# Recognising a DUF3006 domain with an antibody Fv

A cysteine on a helix stands out among the acidic and aliphatic residues of this site. It belongs to the target, a DUF3006 domain-containing protein from Oscillospiraceae, and the binder is an antibody Fv. Every structure and binding outcome here is computed rather than measured.

Target sequence: MIHLSIDRFEGDYAVCENSGGEMSDILICLLPKGIKEGDIVALHDDGHYEFDIAETERRRKEIIDLQNKLFEE

Starting Fv: VH: QVQLQQSGAELVKPGASVKLSCTPSGFTITYYLIQWVKQRPEQGLEWIGRISPSSGNTKYDPKFQGKATITADTSSNTAYLQLSSLTSEDTAVYYCASDPGQIPPRGGKDYWGQGTTVTVSS VL: DIEMTQSPSSLGVSVGEKVTMSCKSSQNLLNEENGVSGLAWYQQKPGQSPKLLIYWESYRFSGVPDRFTGTGSGTDFTLTISSVKAEDLAVYYCQQFSHYPYTFGAGTKLELK

Co-folded model of the target and the binder:
Amino acid sequence: MIHLSIDRFEGDYAVCENSGGEMSDILICLLPKGIKEGDIVALHDDGHYEFDIAETERRRKEIIDLQNKLFEE
Amino acid sequence: QVQLQQSGAELVKPGASVKLSCTPSGFTITYYLIQWVKQRPEQGLEWIGRISPSSGNTKYDPKFQGKATITADTSSNTAYLQLSSLTSEDTAVYYCASDPGQIPPRGGKDYWGQGTTVTVSS
Amino acid sequence: DIEMTQSPSSLGVSVGEKVTMSCKSSQNLLNEENGVSGLAWYQQKPGQSPKLLIYWESYRFSGVPDRFTGTGSGTDFTLTISSVKAEDLAVYYCQQFSHYPYTFGAGTKLELK
């Protein structure tokens, strides 16, 4: 299972980043409905994309925790 | 520059085996699906199968079960097609390509390798 | 296996003409999860690898000129070249990728009158 982060949308495509920093253009109609910037999708063996709620929430929590530390000296 | 670099031409005898390679330039194979396609001289395209390199999962056309073995080595970033028990019917150009349901990363210009010619001669 | 029937097998054209070619599948190719058919069009020139023109029925691949248009329904698909150029002389193949095994049509050869 491979994770891709949704960076932005350009026309019919979502620009996505893998864990190695490689960028790919993925056709939006292939992604789960309601996907938005910052969401994490998982690529399965058969080539379909699934929204990874747990990984998305985990990464968001990490960002919030880091922001809280930076604002509290 | 070719985004999928294939190994060189093979001249082989009937009954032998060959292993063809396909190496991407500028992307990591484990994030993509790779298909293999056969084209006999002056003929159309035949799908052999595909692999998910991240898991090793494969699908084959039943016509190639037992003839073709598709593998990938993530450490060398390379996909392979092995053809066994070669006959004159196996004389063809063999292409690796990205799966059309999934496309290689931005900036790629060739989603098909240049092809490897296998010639089986008696 | 899904049969893909391309017609015509060859087509003579003049530069500047509008061209259409057909690809028909023996089964519905619509992918219910994403609402598009798993159908691709490739261009192959002599001595060259195929090149992807259109995938998922109608989506033009990056860098493909806008004179190439894919249309269709679940079983009937059309590739249109709005104004043929000399560099468009090639064999055109359709491929379905909705069902395993993937299958190609036999091709349509576009040649100069």
């Amino acid at each position: 299972m491979i994770h891709l982060s949704i960076d932005r949308f350009e026309g019919d495509y979502a620009v996505c980043e893998n864990s190695g920093g490689e960028m790919s253009d993925i056709l939006i109609c292939l992604l789960p409905k309601g996907i938005k910037e910052g969401d994490i999708v998982a690529l399965h063996d058969d080539g379909h994309y699934e929204f990874d709620i747990a990984e998305t929430e985990r990464r968001r929590k990490e960002i919030i925790d880091l922001q809280n530390k930076l604002f509290e000296e | 520059q070719v985004q999928l670099q294939q190994s060189g031409a093979e001249l082989v005898k009937p009954g032998a085996s060959v292993k063809l390679s396909c190496t991407p330039s500028g992307f990591t194979i484990t994030y993509y699906l790779i298909q293999w396609v056969k084209q006999r001289p002056e003929q159309g395209l035949e799908w052999i199968g595909r692999i998910s390199p991240s898991s090793g999962n494969t699908k084959y056309d039943p016509k190639f079960q037992g003839k073709a073995t598709i593998t990938a080595d993530t450490s060398s970033n390379t996909a392979y097609l092995q053809l066994s028990s070669l006959t004159s019917e196996d004389t063809a150009v063999y292409y690796c390509a990205s799966d059309p349901g999934q496309i290689p990363p931005r900036g790629g210009k060739d989603y098909w390798g240049q092809g490897t010619t296998v010639t089986v001669s008696s | 296996d899904i049969e893909m029937t391309q017609s015509p097998s060859s087509l003579g054209v003049s530069v500047g003409e509008k061209v259409t070619m057909s690809c028909k599948s023996s089964q519905n190719l619509l992918n219910e999860e994403n609402g598009v058919s798993g159908l691709a069009w490739y261009q192959q020139k002599p001595g060259q690898s195929p090149k992807l023109l259109i995938y998922w029925e109608s989506y033009r691949f990056s860098g493909v000129p806008d004179r190439f248009t894919g249309t269709g329904s679940g079983t009937d698909f059309t590739l249109t070249i709005s104004s043929v150029k000399a560099e468009d002389l090639a064999v055109y193949y359709c491929q379905q990728f909705s069902h395993y095994p993937y299958t190609f049509g036999a091709g349509t050869k576009l040649e100069l009158k």

Numbering is sequential along each chain. Binder residues are marked heavy or light, and all others belong to the target. Each mutant is built on the running best, initially the starting Fv, which has no reliably predicted pose.

## 1. Heavy 33 and 55

With heavy p.Leu33Arg + heavy p.Ser55Asn, predicted affinity decreases relative to the running best. The swaps put a charge in CDR-H1 and an amide in CDR-H2. Neither design docks convincingly, so contacts cannot explain the decline.

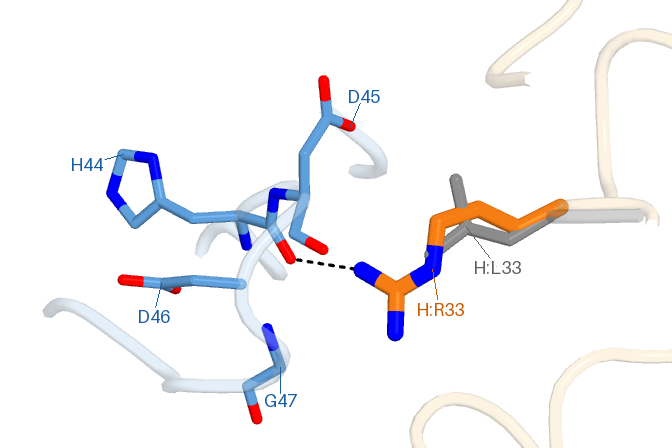
Heavy p.Leu33Arg is overlaid near target His44, Asp45 and Asp46, with the old side chain gray, the new orange and target residues blue. Each close-up shows one of several predicted models, with close polar atoms joined by dashes; some don't hold up in repeat predictions, and the text doesn't count them.

## 2. Heavy 54 and light 59

The heavy p.Ser54Asn + light p.Tyr59Met mutant's affinity is estimated to be lower than that of the running best. CDR-H2 gains an amide, while CDR-L2 trades a ring for a flexible thioether. The binding geometry remains unsettled.

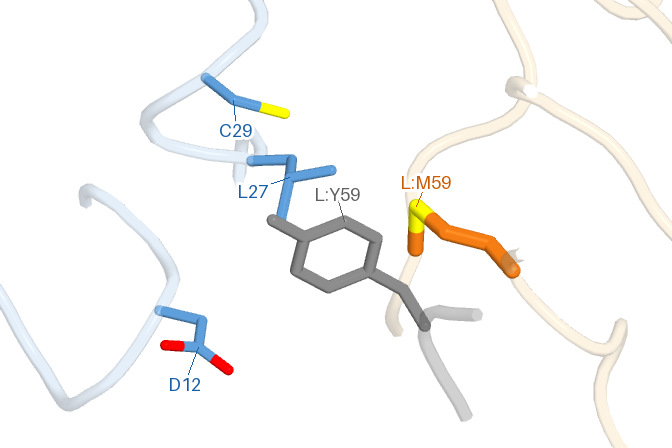
Light p.Tyr59Met is shown with target Asp12, Leu27 and Cys29.

## 3. Heavy 28 and 31

Incorporating heavy p.Thr28Ile + heavy p.Tyr31Gln is expected to reduce affinity. CDR-H1 gives up two hydroxyls and an aromatic ring, but without a dependable pose no particular contact can be blamed.

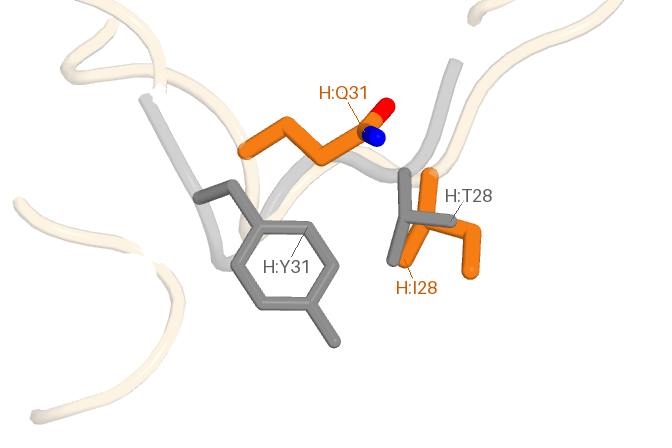
Heavy p.Thr28Ile + heavy p.Tyr31Gln are overlaid, with no target residue near enough to draw.

## 4. Heavy 52 and light 59

The heavy p.Ser52Arg + light p.Tyr59Ile mutant is predicted to be less able to bind. A small CDR-H2 residue becomes long and cationic, and the CDR-L2 ring becomes a branched hydrocarbon. Placement is still uncertain, and the starting Fv remains the running best.

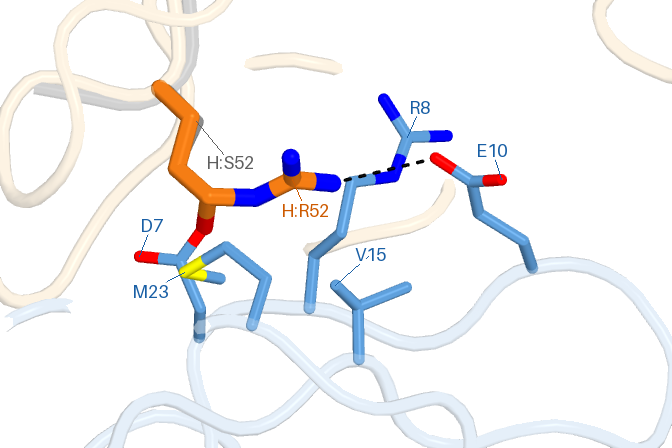
Heavy p.Ser52Arg is overlaid near target Asp7, Arg8 and Glu10.

## 5. Heavy 30 and 102

With heavy p.Thr30Ile + heavy p.Gln102Tyr, predicted affinity increases relative to the running best. A credible pose emerges. In CDR-H3, heavy Tyr102 rests against target Leu43, Asp45 and Gly47 and hydrogen-bonds to the His44 backbone, while heavy Ile30 in CDR-H1 only grazes Ile2.

A ring with a polar tip plausibly suits this mix of hydrocarbon and exposed backbone, although neither swap is tested alone. Both are carried forward.

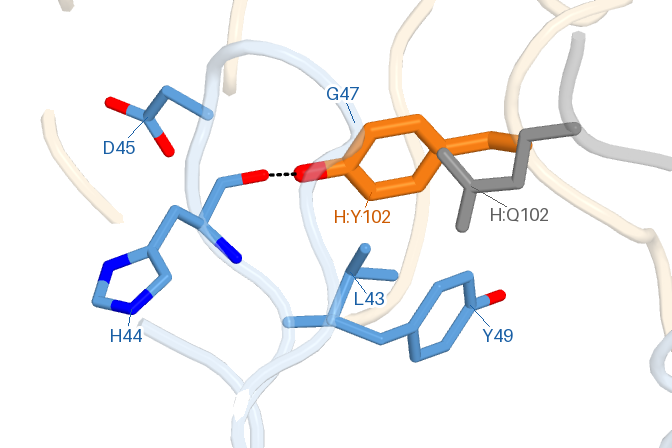
Heavy p.Gln102Tyr is shown with target Leu43, His44, Asp45 and Gly47.

## 6. Heavy 27 and 50

The heavy p.Phe27Pro + heavy p.Arg50Val mutant's affinity is estimated to be far lower than that of the running best. Beforehand, heavy Phe27 brushes Glu22, and heavy Arg50 in CDR-H2 hydrogen-bonds to the Asp45 backbone. Afterwards no reliable pose remains. Proline may distort CDR-H1, or valine may support CDR-H2 poorly.

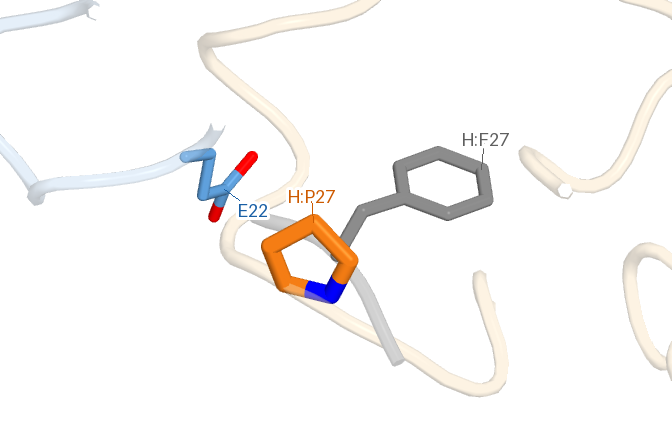
Heavy p.Phe27Pro is overlaid near target Glu22.

## 7. Heavy 31 and 102

Incorporating heavy p.Tyr31Thr + heavy p.Tyr102Asn is expected to reduce affinity sharply. Heavy Tyr31 lies against Ile2, Asn18 and Gly20, with hydrogen bonds to Ser19 and the Gly20 backbone, while heavy Tyr102 covers the Leu43 patch. The mutant no longer docks convincingly, perhaps because short polar side chains cannot cover the surfaces these rings span.

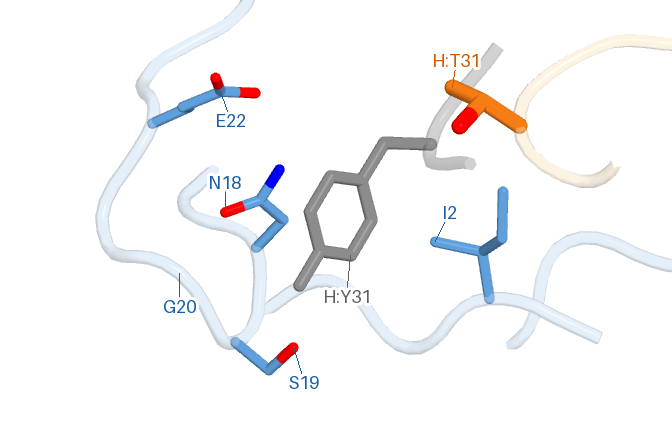
Heavy p.Tyr31Thr is shown with target Ile2, Asn18, Ser19 and Gly20.

## 8. Heavy 102 and 104

The swaps heavy p.Tyr102His + heavy p.Pro104Tyr are predicted to leave the Fv far better able to bind. Heavy His102 keeps the Leu43 contact and the bond to the His44 backbone, but sheds the packing against Asp45 and Gly47. Where heavy Pro104 merely skims Ser24 and Asp25, heavy Tyr104 hydrogen-bonds to Ser24 through its own backbone.

Replacing proline frees an amide NH and relaxes the chain, which may help CDR-H3 meet this target strand. The share owed to each swap is unknown, and both are carried forward.

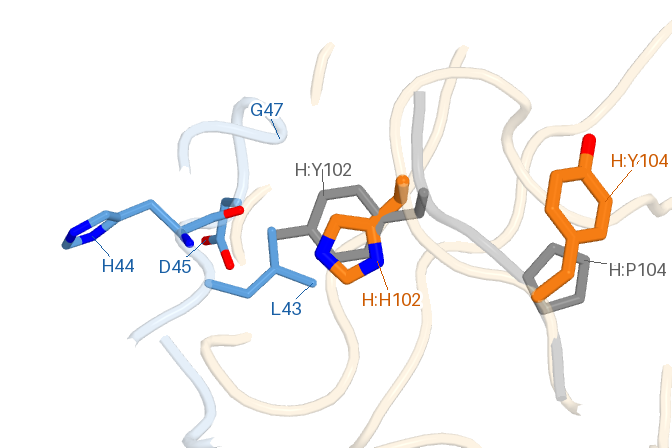
Heavy p.Tyr102His + heavy p.Pro104Tyr are shown with target Leu43, His44, Asp45 and Gly47.

## 9. Heavy 28 and 106

With heavy p.Thr28Glu + heavy p.Arg106Tyr, predicted affinity falls steeply relative to the running best. Heavy Thr28 hydrogen-bonds to Glu22 through both backbone and side chain. Heavy Arg106 in CDR-H3 forms salt bridges with Glu10 and Asp25 despite the nearby positive Arg8. It also lies along Val15 and Met23 to Asp25, pairing backbones with Met23.

The mutant has no dependable pose. Removing a cation from this acidic patch and placing a carboxylate beside Glu22 could both be costly.

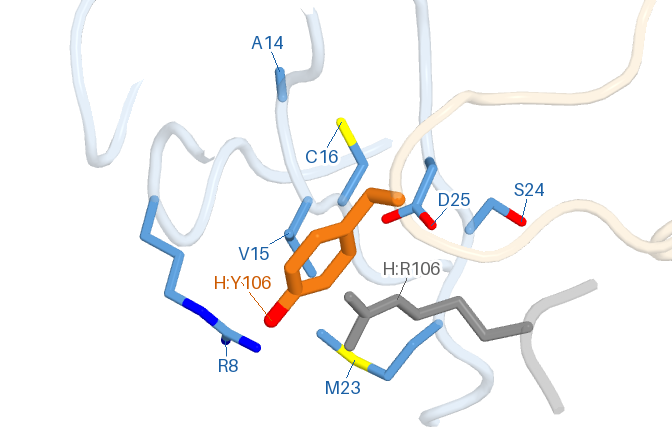
Heavy p.Arg106Tyr is overlaid near target Arg8, Val15, Met23 and Asp25.

## 10. Heavy 55 and light 59

The heavy p.Ser55Arg + light p.Tyr59Trp mutant's affinity is estimated to be far below that of the running best. Heavy Ser55 hydrogen-bonds to Asp45, and light Tyr59 leans on Asp12 and Leu27. With both enlarged, the Fv cannot be placed with confidence. Arginine might seem a natural partner for aspartate, but crowding at either position could outweigh any attraction.

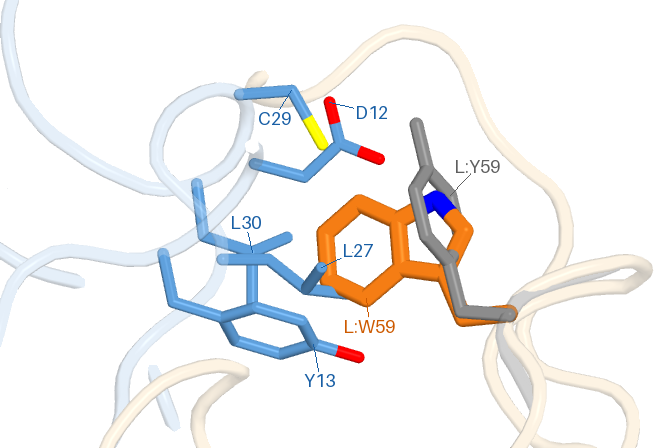
Light p.Tyr59Trp is overlaid near target Asp12, Tyr13 and Leu27.

## 11. Heavy 102 and 104

Incorporating heavy p.His102Leu + heavy p.Tyr104Val is expected to reduce affinity greatly. Heavy Leu102 touches Leu43 and Gly47 but lacks histidine's bond to the His44 backbone. Heavy Val104 pairs backbones with Asp25 in place of the bond to Ser24. Hydrophobic contact at the first position and freedom from proline at the second therefore appear insufficient.

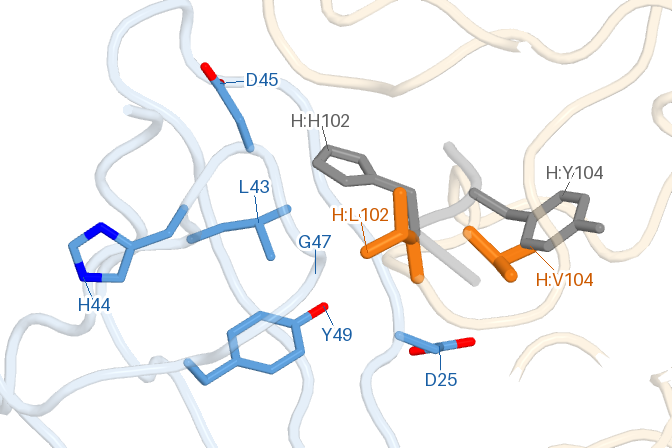
Heavy p.His102Leu + heavy p.Tyr104Val are shown with target Asp25, Leu43, His44 and Gly47.

## 12. Heavy 50 and 101

The heavy p.Arg50Tyr + heavy p.Gly101Gln mutant is predicted to bind about as well as the running best. Heavy Arg50 by now only grazes Asp45, as does its replacement. In CDR-H3, heavy Gly101 brushes Gly47, whereas glutamine lies against Asp46 and hydrogen-bonds to its backbone. Heavy His102 also gains contact with Asp45.

The added contacts bring no clear benefit, possibly because ordering and desolvating glutamine has a price. Neither swap is kept.

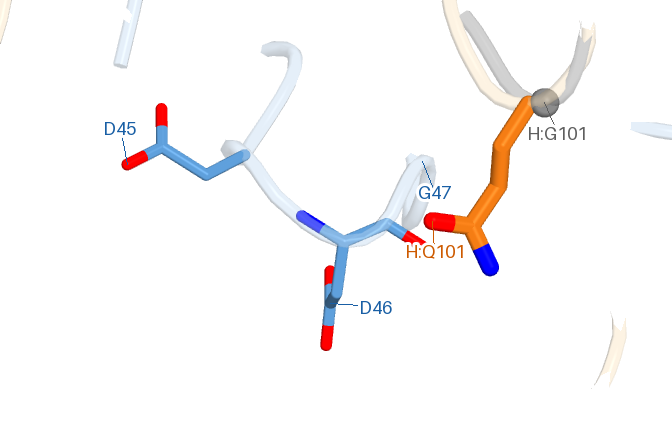
Heavy p.Gly101Gln is shown with target Asp45, Asp46 and Gly47.

## 13. Heavy 54 and 55

With heavy p.Ser54His + heavy p.Ser55Leu, predicted affinity drops far below that of the running best. Heavy Ser54 has only glancing contacts, while histidine bonds to the Met1 backbone and rests on Ile2. Heavy Tyr104 also gains a backbone bond with Asp25.

However, heavy Leu55 meets Asp45 without serine's hydrogen bond. Heavy Ser52 loses its packing against Asp45, heavy Tyr31 its packing against Gly20, and heavy Tyr32 its bond to Glu22. Covering a carboxylate with hydrocarbon and disturbing its neighbours probably outweighs the gains.

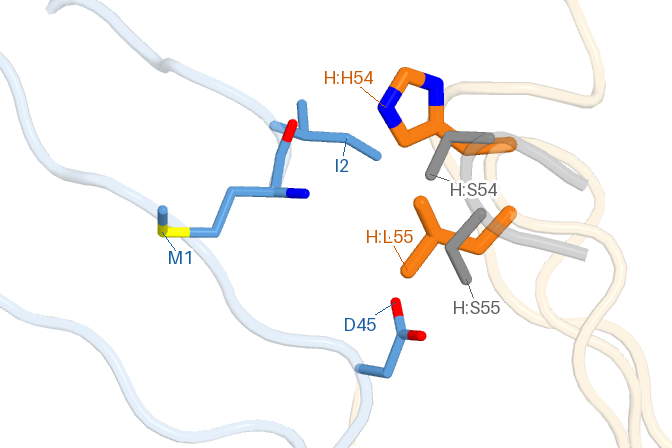
Heavy p.Ser54His + heavy p.Ser55Leu are shown with target Met1, Ile2 and Asp45.

## 14. Heavy 28 and 103

The heavy p.Thr28Lys + heavy p.Ile103Val mutant's affinity is estimated to be much lower than that of the running best. Despite its complementary charge, heavy Lys28 keeps only the backbone bond to Glu22. Heavy Ile103 in CDR-H3 nestles among Leu4, Ser24, Ile26 and Leu43, whereas valine, one carbon smaller, scarcely reaches that surface.

Elsewhere, heavy Tyr31 loses Ile2, heavy Tyr104 loses its Ser24 bond, and heavy Asn57 trades its Asp45 bond for simple contact, although heavy Arg50 bonds to the Asp45 backbone. An underfilled hydrophobic patch and the missing threonine hydroxyl may both contribute.

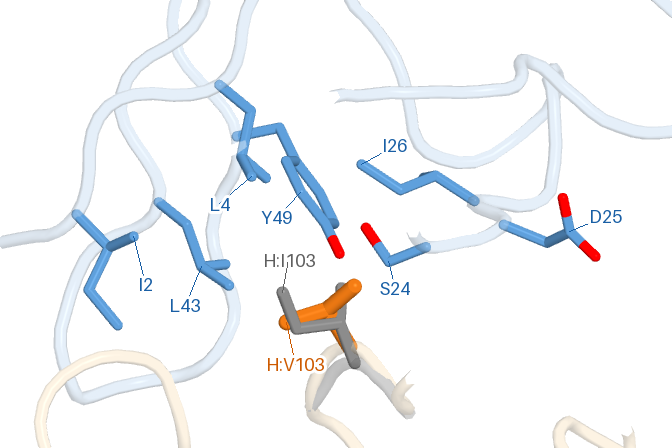
Heavy p.Ile103Val is shown with target Leu4, Ser24, Ile26 and Leu43.

## 15. Heavy 30 and 31

Incorporating heavy p.Ile30Leu + heavy p.Tyr31Trp is expected to leave affinity about the same. Heavy Leu30 gives up a marginal touch on Ile2. Heavy Trp31 covers Ile2, Asn18, Ser19 and Gly20 without tyrosine's two hydrogen bonds, suggesting that a broader ring can compensate for them. Neither swap is kept.

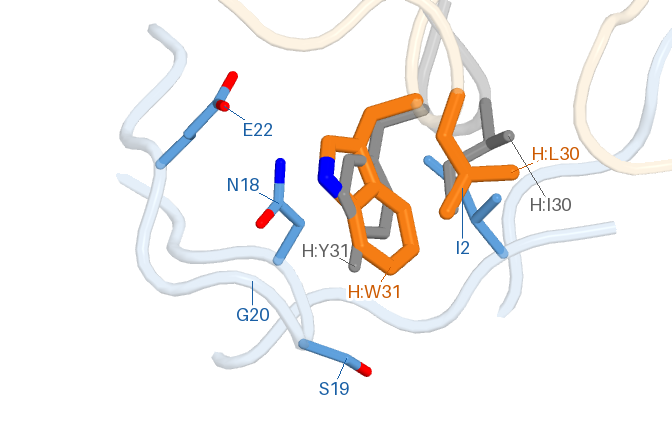
Heavy p.Ile30Leu + heavy p.Tyr31Trp are shown with target Ile2, Asn18, Ser19 and Gly20.

## What the target wants

The best design overall is mutant 8, which differs from the start by heavy p.Thr30Ile + heavy p.Gln102His + heavy p.Pro104Tyr. It is predicted to bind far better than the starting Fv, with moderate confidence in its interface.

Final Fv: VH: QVQLQQSGAELVKPGASVKLSCTPSGFTIIYYLIQWVKQRPEQGLEWIGRISPSSGNTKYDPKFQGKATITADTSSNTAYLQLSSLTSEDTAVYYCASDPGHIYPRGGKDYWGQGTTVTVSS VL: DIEMTQSPSSLGVSVGEKVTMSCKSSQNLLNEENGVSGLAWYQQKPGQSPKLLIYWESYRFSGVPDRFTGTGSGTDFTLTISSVKAEDLAVYYCQQFSHYPYTFGAGTKLELK

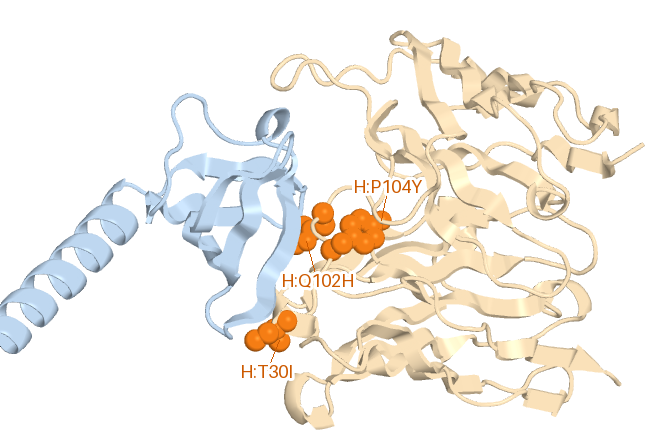
The whole complex shows the target in pale blue and the binder in pale orange, with side chains that differ from the start as orange spheres.

Because the swaps come in pairs, preferences at single positions are inferences. In CDR-H3, the predictions favor a hydrogen-bonding ring at heavy 102 beside Leu43 and His44, and isoleucine's bulk at heavy 103. They also favor a backbone that reaches Ser24 at heavy 104, as with tyrosine, and arginine at heavy 106 to engage Glu10 and Asp25.

Around this core, they favor threonine at heavy 28 and tyrosine at heavy 32 for Glu22, an aromatic ring at heavy 31, and small polar side chains at heavy 52, 55 and 57 around Asp45. Light Tyr55, light Trp56 and light Tyr59 cover Leu27, while light Val36 meets the helical Cys29.

The predictions argue against shrinking the contact rings, removing the salt-bridging cation, or putting charge at heavy 28 or bulk at heavy 55. Extra contacts are no sure gain, especially when they displace the hydrogen bonds to Glu22 and Asp45.